# Reading a minibinder interface on 8-amino-7-oxononanoate synthase

## The starting design

The starting design is an 88-residue minibinder that lays a helix and a β-sheet against bacterial 8-amino-7-oxononanoate synthase, an enzyme of biotin synthesis.

Target: MTPSNAAASLAALRQMRSEPELFERLHRHSRFFLTQAVEAGLDTGDSCDTPVIPCIVGDSIKTLKLSNALLARGINVNPILYPAVPEDQARLRFFVTSCHTEDQIRYTVKTTAEELALLEEGH

Starting binder: SIDFKNMTFKELKELAKAFPAAAKQEDWTVKYDKADHVYTLTADNGAMVVIAITEVDGEIKEVAIMLDGEVEGTADENDGRRFNSINQ

Folding the sequences together gives this model.
Amino acid sequence: MTPSNAAASLAALRQMRSEPELFERLHRHSRFFLTQAVEAGLDTGDSCDTPVIPCIVGDSIKTLKLSNALLARGINVNPILYPAVPEDQARLRFFVTSCHTEDQIRYTVKTTAEELALLEEGH
Amino acid sequence: SIDFKNMTFKELKELAKAFPAAAKQEDWTVKYDKADHVYTLTADNGAMVVIAITEVDGEIKEVAIMLDGEVEGTADENDGRRFNSINQ
């Protein structure tokens, strides 16, 4: 795909936007997720104003175990691991959508913090 | 409208490479988070394209494209489609 074909695609996407309230709801939910995660003690890195919010764990095996524990509790979040990130910087990447509710966000953050704490105790 | 859901990894990868430069040409705000491998493209009317990649040594291994906060297309290098984040 050339830059000019991509530019036409972006122009079409800009023109087809039909619900400005979805954009505002997405920002509200992203900020809420980030606030909840910080209050729960999760390491969200330098996250700001994006719907993709990390939870930095560090150890790749611990990050995989956390991802699997969350899946068992209904939270589908994939890790990004070494060598895509530095060895001590393995993390989850949460994609916040406009369709998520505050209760879903609270559940997700609380559950992530609980499972991470269990993994930290067990080493 | 573009149909990301039926795109192959090769097609999504080519879009992910092309969109940031095209966005700059079309006066979108382009931000890149190197730590999380995420591009955020924002139009002046608030339209948003998010491109999350997994990249190793300059090679893209996985792509997810979100339009206004909805995951529109995902693929890894084996054409697996596994990008969901928050669910109940």

All structures and effects here come from structure prediction, and no binding was measured.

The binder's helix 1 lies along the target's N-terminal helix, with binder F19 against target A6, S9 and L10. Its sheet covers target P51, V52 and F95, while binder D36 pairs with target R91 and binder D68 with target R17. The C-terminal tail reaches target H100. Each mutant carries a substitution in the binder and is compared with the running best, initially this design.

## Strand 3, helix 1 and the C-terminal loop

If the binder takes on I53Y, its predicted engagement with the target is preserved. This strand 3 residue hydrogen-bonds to target R93 through its backbone, which tyrosine does as well as isoleucine. Nearby contacts reshuffle without net benefit.

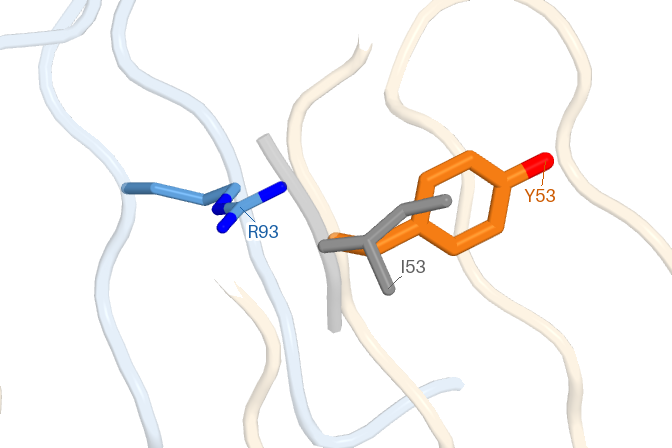
I53Y beside target R93, with the old side chain gray, the new one orange and the target's residues blue. These views use one predicted model apiece and draw its polar contacts as dashes; a bond that most other predictions lack is treated as absent in the text.

With R82F in place, the binder is expected to bind about the same. The loop arginine only grazes target N76 and N78, and phenylalanine only grazes N78. The ring seems to find little to bury itself against.

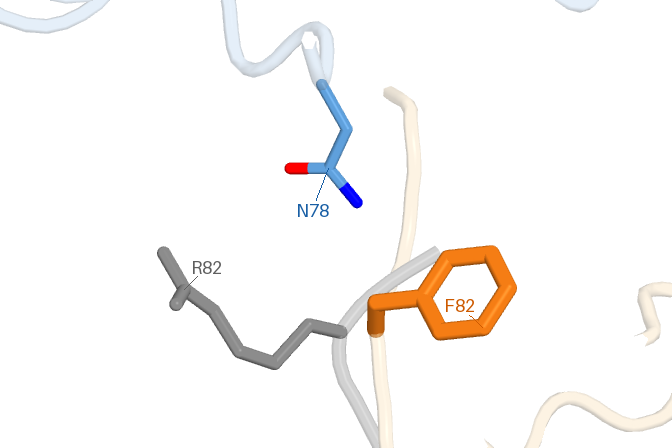
R82F near target N78.

With E26D, the modelled hold on the target is essentially unchanged. The shorter acid in helix 1 keeps the backbone hydrogen bond to target R14 and adds a salt bridge to it, but loses contact with target A7. Gain and loss may offset each other.

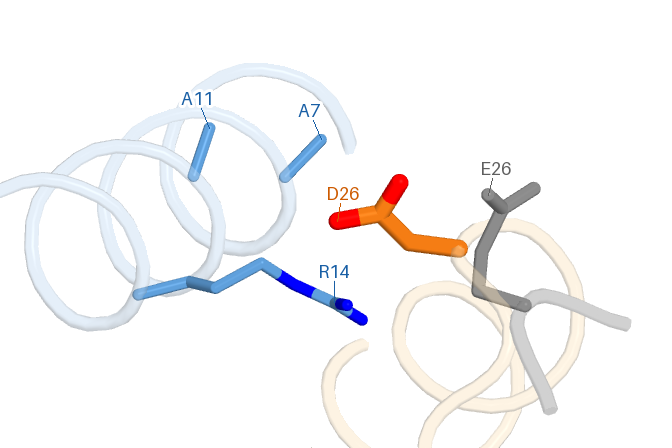
E26D with target A7, A11 and R14.

R82T will likely leave engagement as it is. The small polar threonine just brushes target N78, so removing arginine's length and charge appears to cost little.

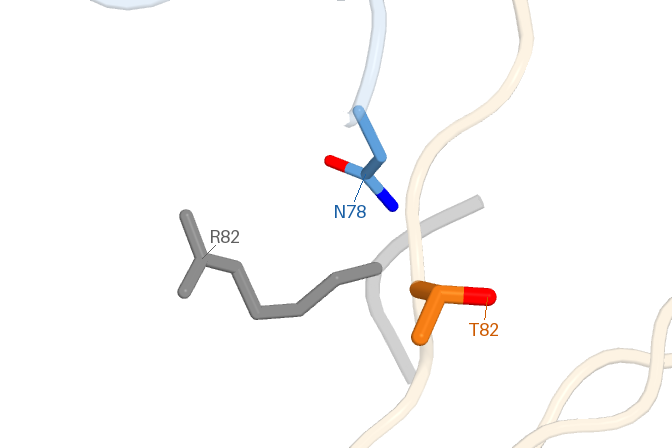
R82T near target N78.

With R82E, the binder is again predicted to bind about the same. Glutamate reverses the charge and only skims target N76. Basic, aromatic, small and acidic residues fare alike here, suggesting that position 82 lies outside the working interface. The starting design remains the running best.

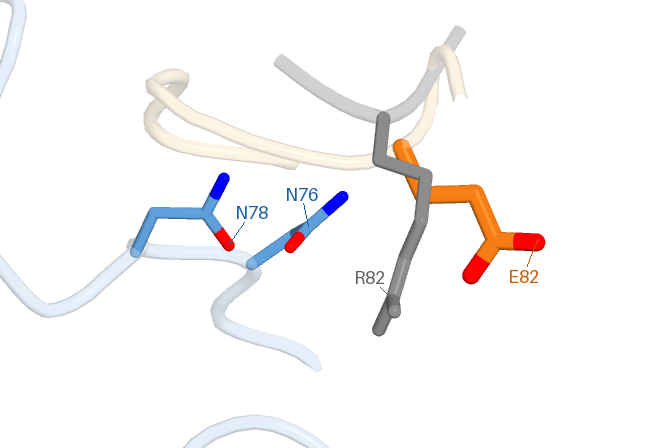
R82E near target N76 and N78.

## Strand 2, the tail and strand 3

With H37Q, the predicted hold tightens, and this mutant becomes the running best. In strand 2, histidine and glutamine both hydrogen-bond to the backbone of target A84, so the contacts do not explain the gain. The flexible amide may make that bond with better geometry than the rigid ring.

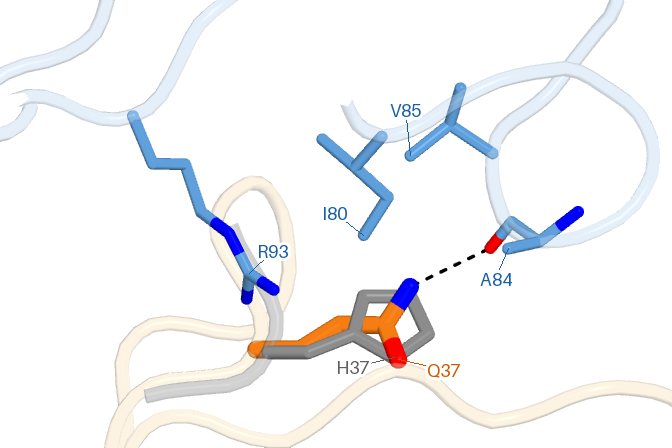
H37Q with target I80, A84, V85 and R93.

If the binder, now carrying Q37, takes on N87Y, engagement will likely be preserved. The tail asparagine hardly reaches target G74 and I75, whereas tyrosine rests against target Q104 and Y107. However, binder I86 loses target V96 and T108, so the tail may merely exchange one foothold for another.

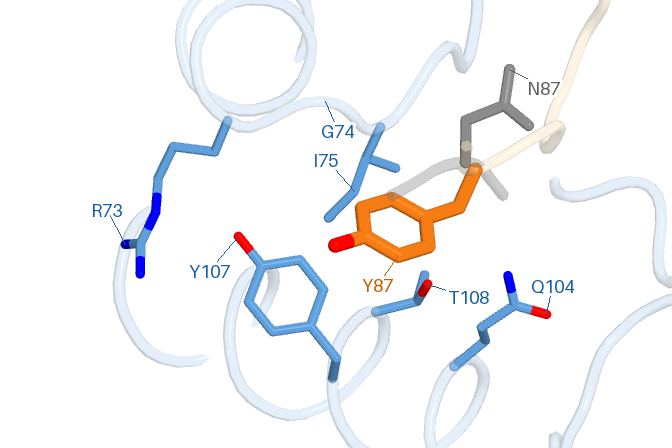
N87Y with target R73, G74, I75, Q104, Y107 and T108.

With I53N in place, computed binding stays about the same. Asparagine keeps the backbone hydrogen bond to target R93, as tyrosine did. That fits a position that serves the interface through its main chain.

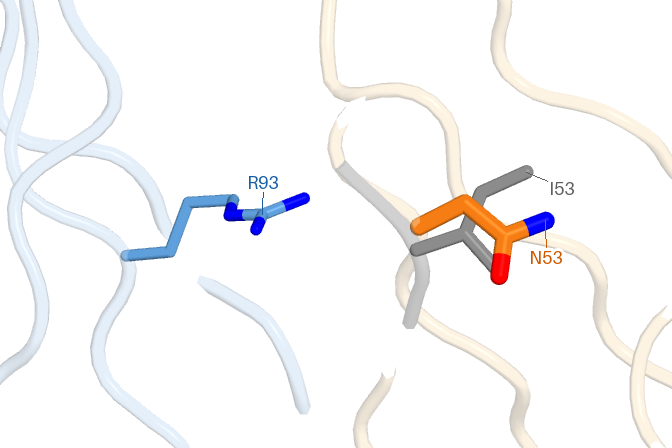
I53N beside target R93.

## Helix 1 and the loops around the sheet

With E14F, the modelled hold is about the same. The helix 1 glutamate lightly touches target M1, while phenylalanine lies against target N5. Binder I2 and L15 change partners along the target's helix, which looks more like rearrangement than added grip.

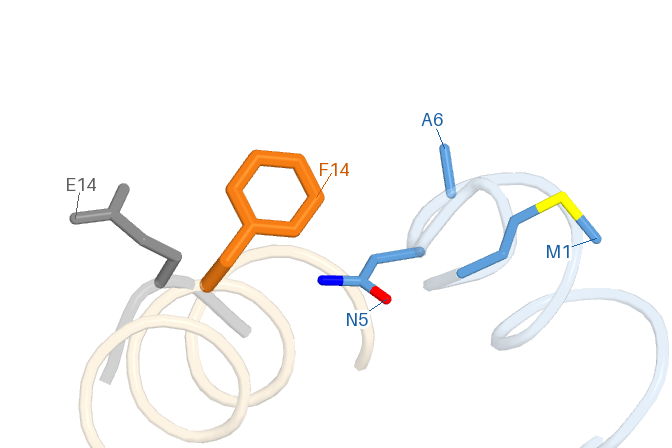
E14F with target M1, N5 and A6.

If the binder takes on F19L, its predicted engagement is preserved. The smaller leucine keeps target L10 but gives up A6 and S9. Binder F4 now meets target S9, A12 and M16, perhaps making up the lost hydrophobic surface.

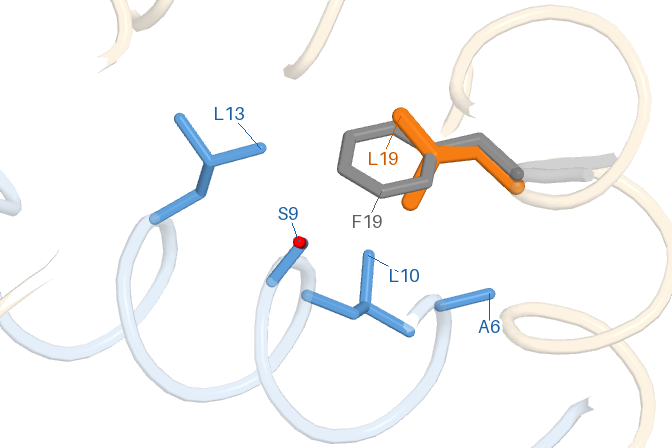
F19L with target A6, S9, L10 and L13.

With D36E in place, the binder is expected to bind worse. The loop glutamate retains aspartate's contact with target P54 and salt bridge to target R91, but loses the backbone hydrogen bond to target R93. Next door, binder Q37 loses its bond to target A84. The extra methylene probably displaces the loop to keep the charges paired, so length seems to matter even when charge is conserved.

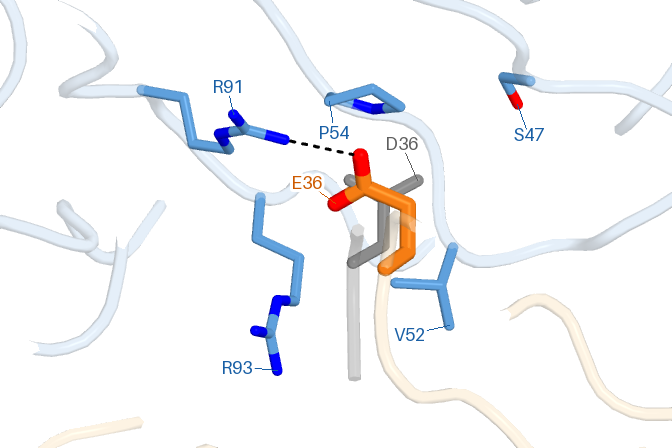
D36E with target S47, V52, P54, R91 and R93.

With D68R, the predicted hold tightens greatly, and this mutant, which also carries H37Q, becomes the running best. In the loop after strand 4, aspartate formed a salt bridge with target R17. Arginine instead lays its long side chain against target M16 and pairs with target E19.

The whole pose shifts as well. Binder E14 and A18 meet target N5, and target R17 now lies against binder W28 and A43 and pairs with binder D44. The gain plausibly comes from this new seating together with arginine's own contacts. An existing salt bridge need not be the best use of a position.

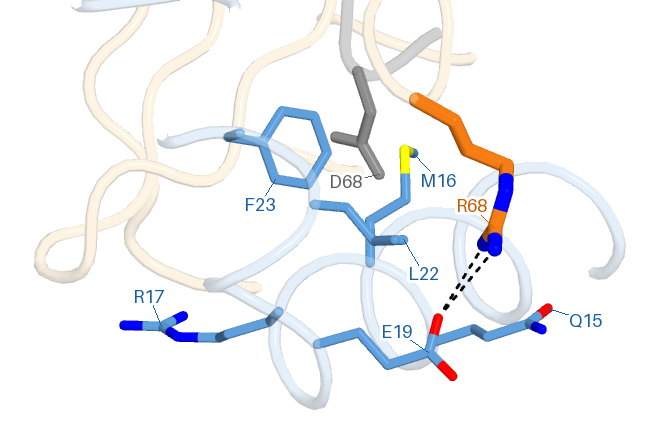
D68R with target Q15, M16, R17, E19, L22 and F23.

## Helix 1 and the target's N-terminal helix

If the binder, now carrying Q37 and R68, takes on A23D, its engagement will likely be impaired. Alanine and aspartate both only graze target L13, and binder A47 loses target M16, though other contacts appear. The contacts give no clear cause, but a carboxylate near leucine may be poorly solvated, and aspartate suits a helix less well than alanine.

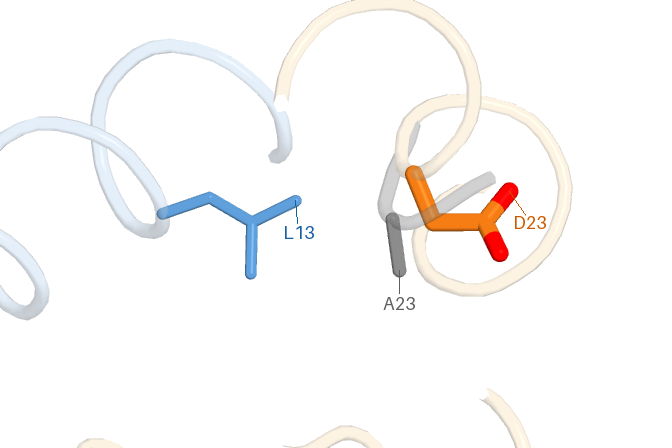
A23D near target L13.

With A21M in place, the binder is predicted to bind about the same. Alanine has no persistent partner, while methionine reaches target M1. A chain end is often mobile, which may be why this contact adds so little.

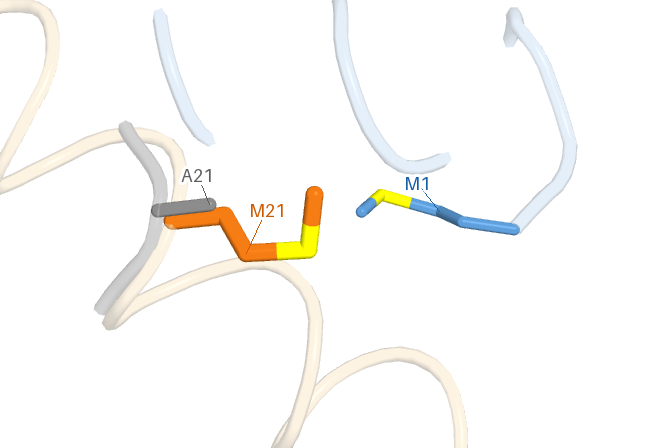
A21M with target M1.

With L15F, the computed hold is essentially unchanged. Leucine skims target N5 and S9, whereas the larger ring settles against N5 and A8. Binder A47 loses target M16, possibly cancelling a modest gain.

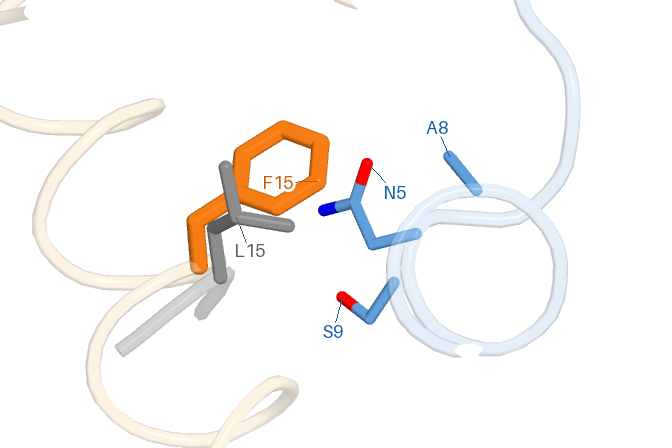
L15F with target N5, A8 and S9.

K17V will likely leave engagement as it is. Lysine and valine both make only glancing contact with target M1, so neither charge nor length seems to count for much here.

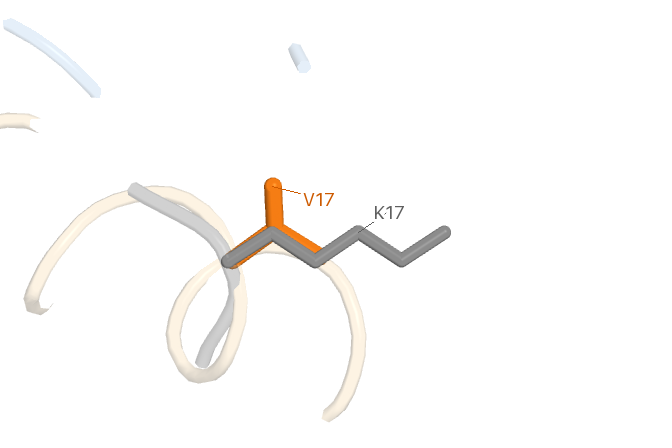
K17V, with no target residue close enough to be drawn.

## The complex as a whole

The best design overall is H37Q/D68R. Its interface is confidently modelled, and it is predicted to bind far better than the start.

Final binder: SIDFKNMTFKELKELAKAFPAAAKQEDWTVKYDKADQVYTLTADNGAMVVIAITEVDGEIKEVAIMLRGEVEGTADENDGRRFNSINQ

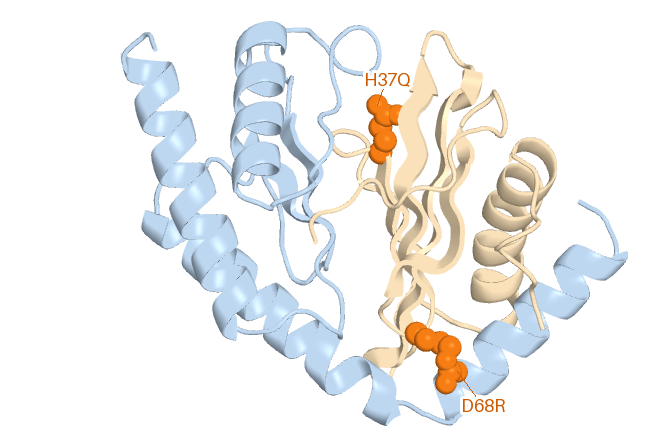
The final complex, with the target pale blue, the binder pale orange and the side chains that differ from the start as orange spheres.

## What this target wants

The predictions favor a long, positive side chain at binder position 68, as arginine provides, to lie along target M16 and reach E19. At binder 36 they favor the short aspartate, which pairs with target R91 while its backbone bonds to R93. At binder 37 they prefer glutamine to histidine facing the backbone of target A84.

The modelled interface also rests on hydrophobic contacts. Binder M48, V50, A52 and M66 cover the patch around target P51 and F95, while binder F19, A22 and W28 line the target's helix around L10 and L13. Binder E26 and D44 supply acids for target R14 and R17. Of these, only positions 19 and 26 were varied, accepting leucine and aspartate respectively before the pose shifted.

The predictions argue against lengthening the acid at binder 36 or placing aspartate at 23. They are indifferent to the side chains tried at 17, 53 and 82, and do not reward extra bulk at 14, 15, 21 or 87. They favor fitting charge and length to the site while keeping the backbone hydrogen bonds around target R93 and A84.